Engineer: The site centers on a phenylalanine at the end of a helix, in a viral nucleoside triphosphate pyrophosphohydrolase. The binder is a nanobody, numbered sequentially along its chain.

Target sequence: MKNVNHRLQELSRRSDTSTEFAFLKAVEEMGELAKAINQPYRCDEPDISEAADAIIALQDFIYKRLREFGHSEEEIANNYDSLVNSKANKWETYL

Starting nanobody: DVQLQASGGGSVQAGGSLRLSCVASQNLFDFYALGWYRQVPGSQRERVALIDPLGTTYAGSVEGRFTISRDNAKNSIYLQMNNLKPEDSAVYYCRARNLGEYWGQGTQVTVSS

Modelled complex:
Amino acid sequence: MKNVNHRLQELSRRSDTSTEFAFLKAVEEMGELAKAINQPYRCDEPDISEAADAIIALQDFIYKRLREFGHSEEEIANNYDSLVNSKANKWETYL
Amino acid sequence: DVQLQASGGGSVQAGGSLRLSCVASQNLFDFYALGWYRQVPGSQRERVALIDPLGTTYAGSVEGRFTISRDNAKNSIYLQMNNLKPEDSAVYYCRARNLGEYWGQGTQVTVSS
């Protein structure tokens, strides 16, 4: 019950916003992140907080796109983990 | 506008085989998800098989008996159905997905005991 990914997947499922909105929200949060890095005294939130918002928005995008493909929620959880782990494995090869 | 034409349905005895085809009016590379769905009267459509960038996915009830495939040169999607059972009787629809969602006309599959 403390699985953050499961919680985010459930929130994504309950959200009625579009896949494209999740993408646009991620872009907005990346802009806020850039501002927080460049102009921290002008921002209400630190850069790590804006980074977390961007991560959540991109994760919502992935969940929503996989639903559009036609996956069940159980498949989405497994597919998300496999996708991210695949990228982590690629990163490991360049260390 | 995208057109999908499904064919290959018919009547077979239990244990038999059928192959469904679906021809798209444009290149299959234009879509990021292709699939087959089925529906019995009074029920929602259920996903039978899916092809997407992650691979293929099947409903548990058809696992090991049905195979989805594609032939990009012919803009065609197939569903090979083996060891058919009476509960496989339904109208089968092909689906293509990109930013839009497109459905073929149904093709009836009837499996008798």

How do the two meet?

Analyst: That phenylalanine, target F69, lies against binder Y32 and A33 in CDR1 and L50, D52 and P53 in CDR2. Binder R95 and R97 in CDR3 engage the same helix end, while framework R47 reaches target G70 and E75. Every structure and binding effect here is a computed prediction, not an experimental finding.

Engineer: What does round 1 do, with Y32→F/A33→L/D52→M/R95→L in the binder?

Analyst: Predicted binding is far weaker, with no reliable placement of the nanobody. The mutations remove the groups that hydrogen-bond from Y32 to target R65 and E68, from D52 to target H71, and from R95 to the target backbone. They also add bulk beside F69, so no single cause stands out.

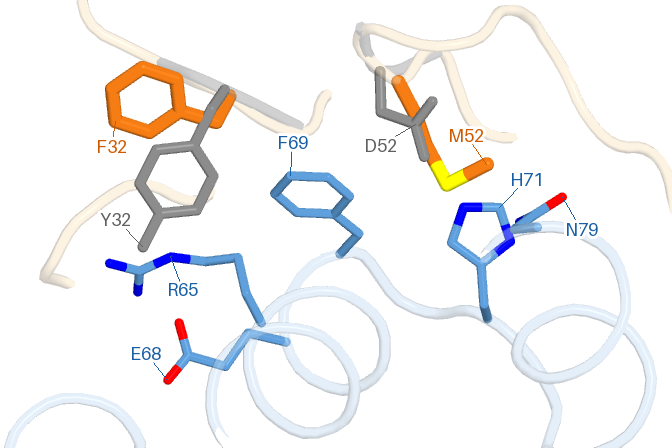
Y32→F and D52→M overlaid on the earlier pose near target R65, E68, F69, H71 and N79, with old side chains gray, new ones orange and target residues blue. Only one of the repeated predictions is pictured each time, with dashes for its possible hydrogen bonds; only those that persist from model to model count as bonds in the text.

Engineer: Round 2 tries Y32→F/D52→P/R97→K/L99→F.

Analyst: This set is expected to hurt badly, and the complex is too uncertain to read. Lysine keeps the charge R97 uses to pair with target E68, but proline cannot keep the D52 bond to H71. Binder L99 only grazes target E20. The blame cannot be divided among them.

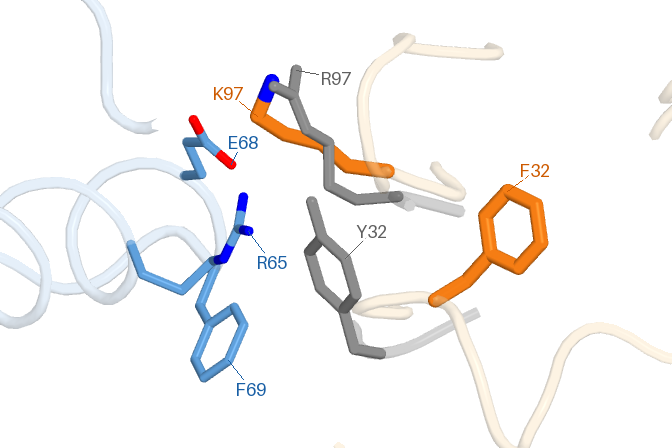
Y32→F and R97→K superimposed on the earlier pose, with target R65, E68 and F69.

Engineer: What about A33→S alone in round 3?

Analyst: It is predicted to diminish binding sharply, leaving no dependable pose. The methyl group of binder A33 rests against target F69. Serine is hardly larger, so the likely trouble is a hydroxyl in a nonpolar spot with no partner for it.

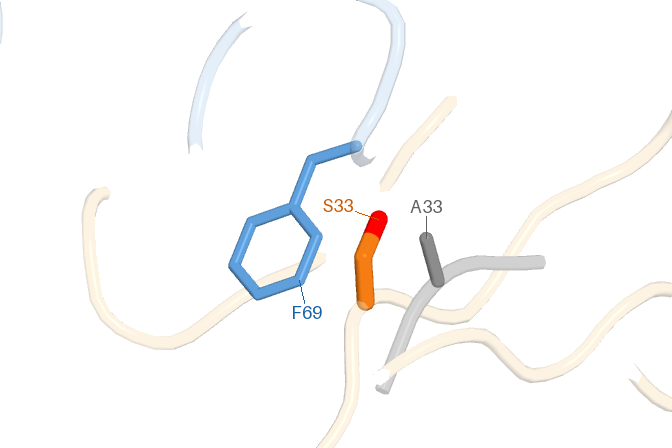
A33→S beside target F69.

Engineer: And L50→P in round 4?

Analyst: Predicted binding is much weaker, and the docking is unresolved. Binder L50 lies across target F69, G70 and H71, where the helix turns into a loop. Proline lacks that reach and may also distort the strand leading into CDR2.

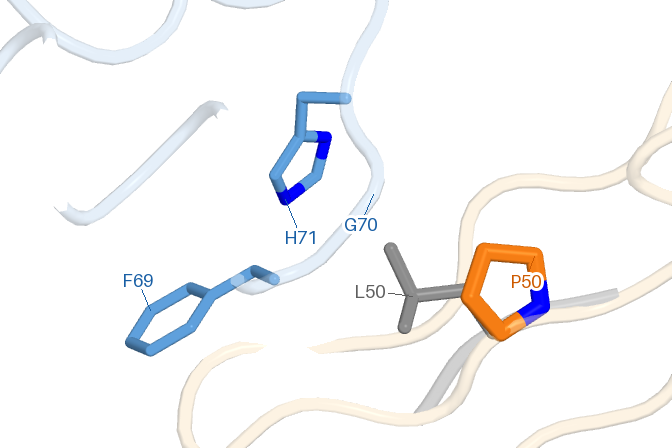
L50→P laid over the earlier pose, with target F69, G70 and H71.

Engineer: Round 5 brings L54→M.

Analyst: Predicted binding is about the same, so leucine stays. In CDR2, methionine keeps the contact with target N79 and adds L66, while binder Y32 stops leaning on R65. A flexible nonpolar chain of similar size seems an even trade.

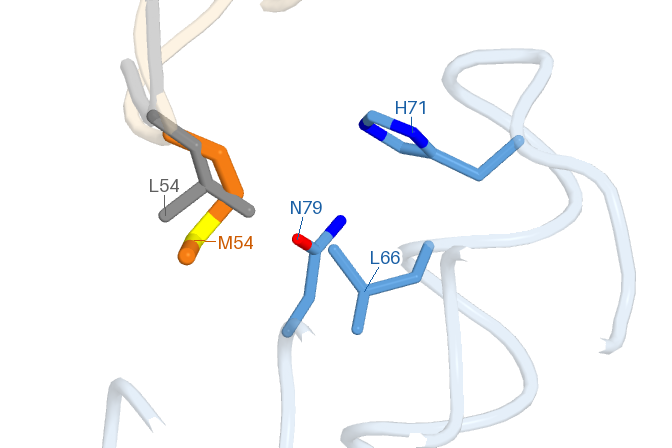
L54→M among target L66, H71 and N79.

Engineer: How does R95→V fare in round 6?

Analyst: It is expected to hurt severely, and no credible arrangement emerges. Binder R95 hydrogen-bonds to the backbone of target E68 and F69. Helix ends expose carbonyl oxygens that suit arginine's donors, and short, nonpolar valine presumably leaves them unsatisfied.

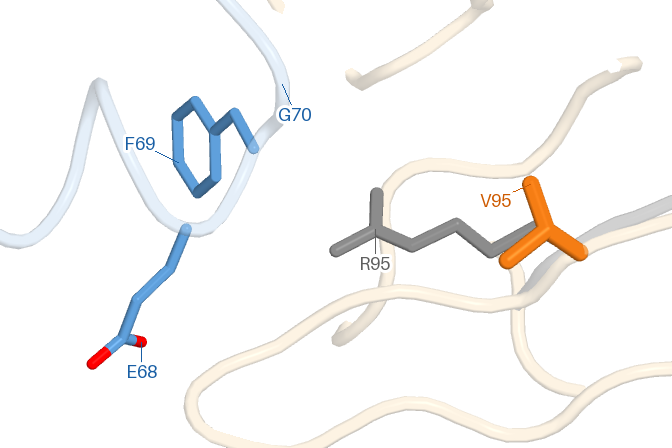
R95→V placed on the earlier pose, with target E68, F69 and G70.

Engineer: Round 7 combines Y32→I/D52→F/P53→I/L99→N.

Analyst: Together they are predicted to diminish binding greatly, with the pose again in doubt. The side-chain hydrogen bonds of Y32 and D52 become impossible, and phenylalanine might crowd target F69 and H71. That doesn't condemn each mutation individually.

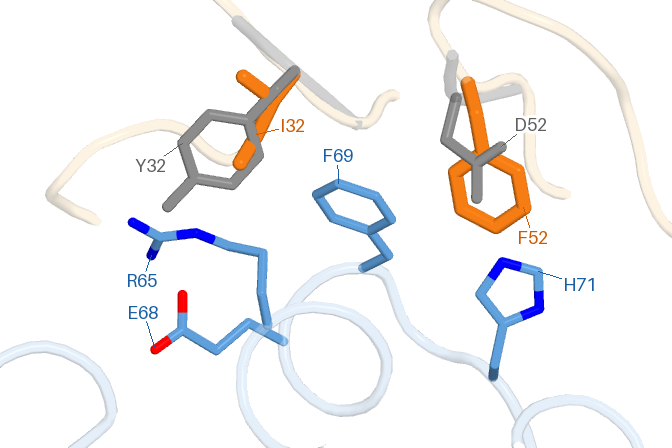
Y32→I and D52→F overlaid on the earlier pose, near target R65, E68, F69 and H71.

Engineer: What happens with Y32→Q in round 8?

Analyst: Predicted binding is stronger, and this becomes the running best. Tyrosine touches target R65 and F69 and hydrogen-bonds to R65 and E68, whereas glutamine keeps only the F69 contact. The contacts don't explain the gain, but the tyrosine's bonds appear dispensable.

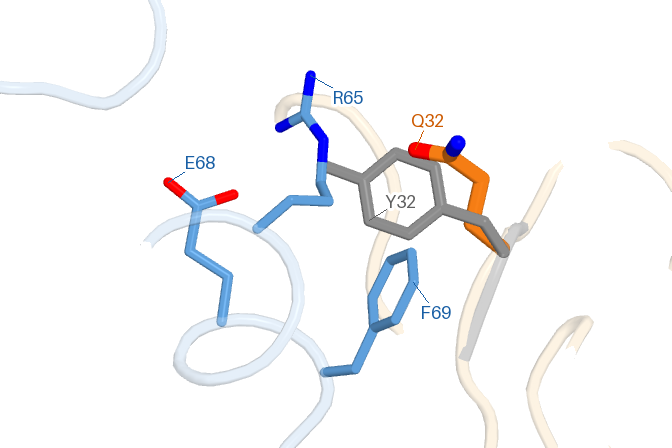
Y32→Q with target R65, E68 and F69.

Engineer: Round 9 adds R97→F to that design.

Analyst: It is expected to help, and it carries forward. Arginine's salt bridge with target E68 gives way to a ring resting against R65, E68 and F69, and binder Q32 gains a hydrogen bond to R65. Covering F69 and the carbon stretches of its charged neighbors may be worth more than an exposed ion pair.

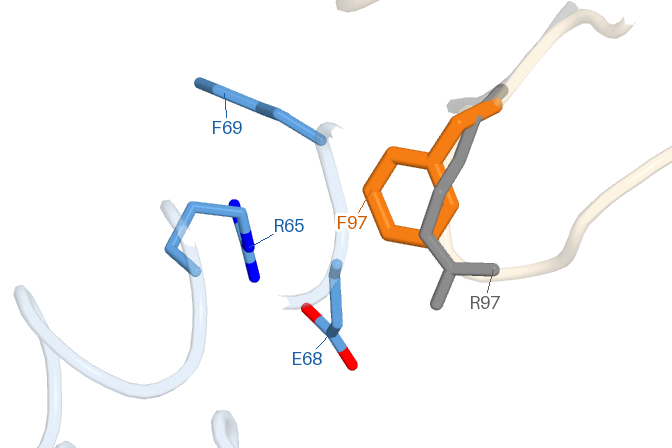
R97→F with target R65, E68 and F69.

Engineer: And F29→S/D52→S/P53→I/T56→L in round 10?

Analyst: The combination is predicted to boost binding, and all four join the running best. Binder S52 keeps aspartate's hydrogen bond to target H71 but no longer touches F69. Position 53 trades F69 for target L83, a natural nonpolar partner for isoleucine. Binder L54 picks up H71, and Q32 loses its bond to R65. Positions 29 and 56 have no persistent contact before or after. This round alone cannot assign the credit.

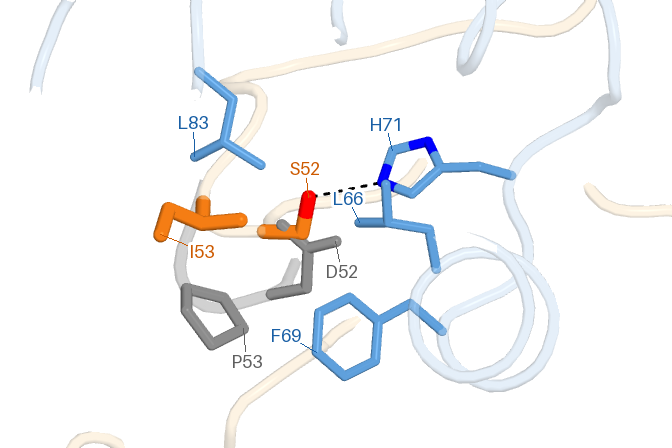
D52→S and P53→I with target L66, F69, H71 and L83.

Engineer: Round 11 tests L50→I/Y58→W/R95→Y/F97→L.

Analyst: Predicted binding is far weaker, with no trustworthy complex. The set reshapes binder positions 50 and 97 around target F69, removes the arginine at the helix end, and enlarges Y58, which only brushes target E75. Losing R95 is a suspect, given round 6, but is not isolated here.

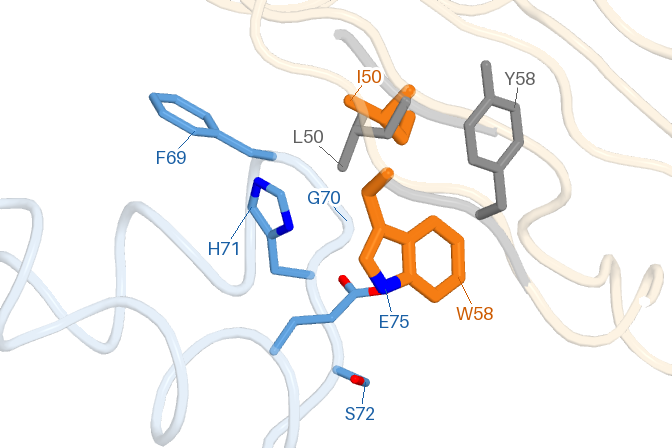
L50→I and Y58→W superimposed on the earlier pose, with target F69, G70, H71, S72 and E75.

Engineer: What does the reversion I53→P do in round 12?

Analyst: It is expected to hurt, so isoleucine stays. Proline returns to target F69 and gives up L83, although binder S52 settles against H71. This isolates a contribution from I53 to the round 10 design, probably by extending nonpolar contact to L83.

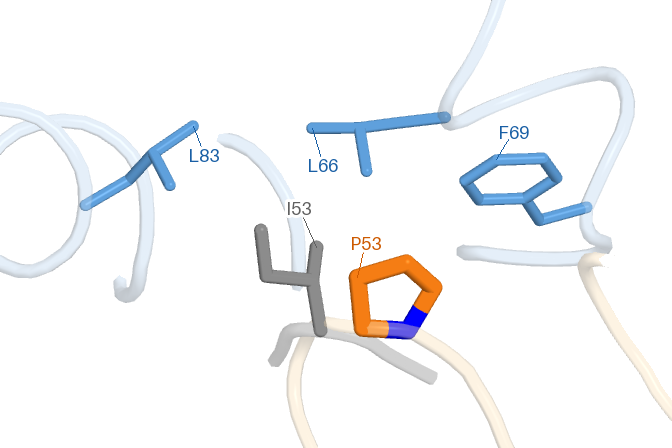
I53→P with target L66, F69 and L83.

Engineer: Round 13 is L50→A.

Analyst: That is predicted to diminish binding. Alanine makes none of leucine's contacts with target F69, G70 and H71 and likely leaves a gap. Since proline also loses here, leucine's reach seems to matter.

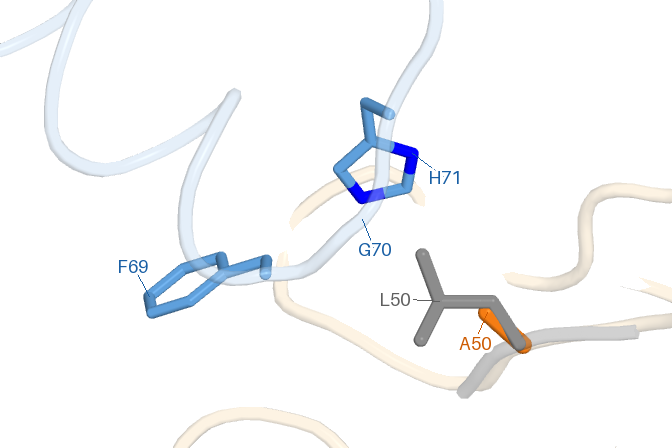
L50→A with target F69, G70 and H71.

Engineer: How about L54→Y in round 14?

Analyst: Predicted binding is much weaker. In the running best, leucine nestles among target L66, H71 and N79. Tyrosine keeps L66 and N79 and even hydrogen-bonds to the N79 backbone, but it loses H71. Binder I53 also parts from target L83, and binder T57 from H71, suggesting that the larger ring displaces CDR2.

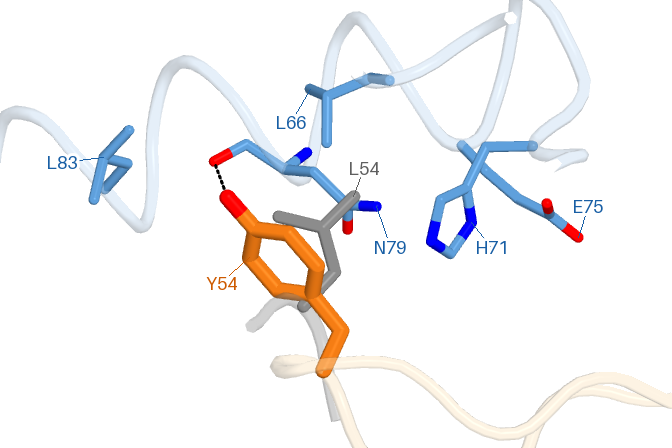
L54→Y with target L66, H71, E75, N79 and L83.

Engineer: Round 15 reverts another position, with S29→F.

Analyst: Predicted binding is essentially unchanged, and serine stays. Neither side chain at this CDR1 position makes lasting contact with the target, so F29→S probably contributes little to round 10.

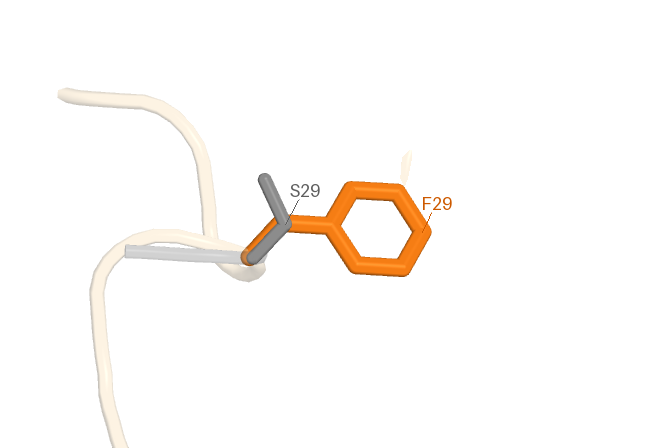
S29→F, with no target residue close enough to be drawn.

Engineer: And L54→T in round 16?

Analyst: It is expected to hurt, though less than tyrosine. Threonine hydrogen-bonds to target H71 and N79 and still touches N79, but loses L66. Again I53 leaves L83 and T57 leaves H71. With methionine tolerated earlier, the position seems to need a medium nonpolar filler more than new hydrogen bonds.

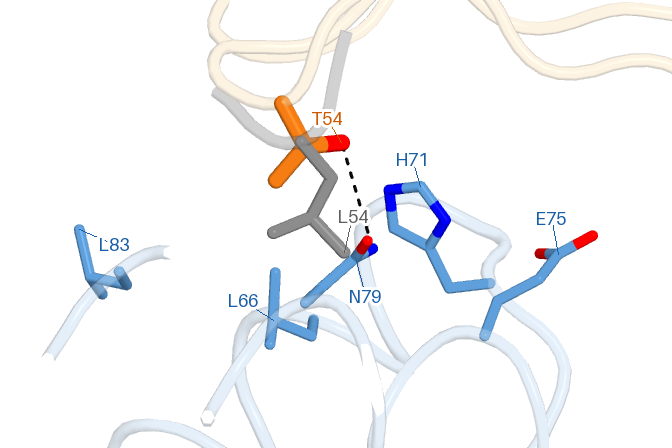
L54→T with target L66, H71, E75, N79 and L83.

Engineer: Which design comes out best overall?

Analyst: The one from round 10, carrying F29→S/Y32→Q/D52→S/P53→I/T56→L/R97→F. Its predicted binding is far stronger than the start's, and its interface is modelled with confidence.

Final nanobody: DVQLQASGGGSVQAGGSLRLSCVASQNLSDFQALGWYRQVPGSQRERVALISILGLTYAGSVEGRFTISRDNAKNSIYLQMNNLKPEDSAVYYCRAFNLGEYWGQGTQVTVSS

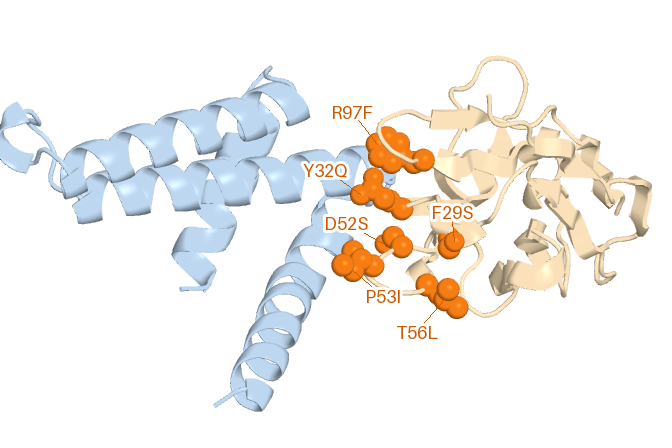
The whole final complex, with the target pale blue, the binder pale orange and side chains that differ from the start as orange spheres.

Engineer: So what does this target want from a binder?

Analyst: The predictions favor a largely nonpolar surround for target F69: small alanine at binder 33, leucine at 50 and an aromatic ring at 97, with glutamine preferred over tyrosine at 32. They favor arginine at 95 for the backbone at the helix end. Toward target L66, N79 and L83, they favor isoleucine at 53 and a medium nonpolar chain at 54.

The best design also keeps binder S52 hydrogen-bonded to target H71, T57 against H71 and E75, and R47 bonded to the G70 backbone and paired with E75, though none is tested alone.

The predictions argue against a hydroxyl at 33, a shorter side chain at 50, losing the arginine at 95, and either a large ring or a small polar residue at 54. Added hydrogen bonds are not expected to pay when they cost the close fit around them.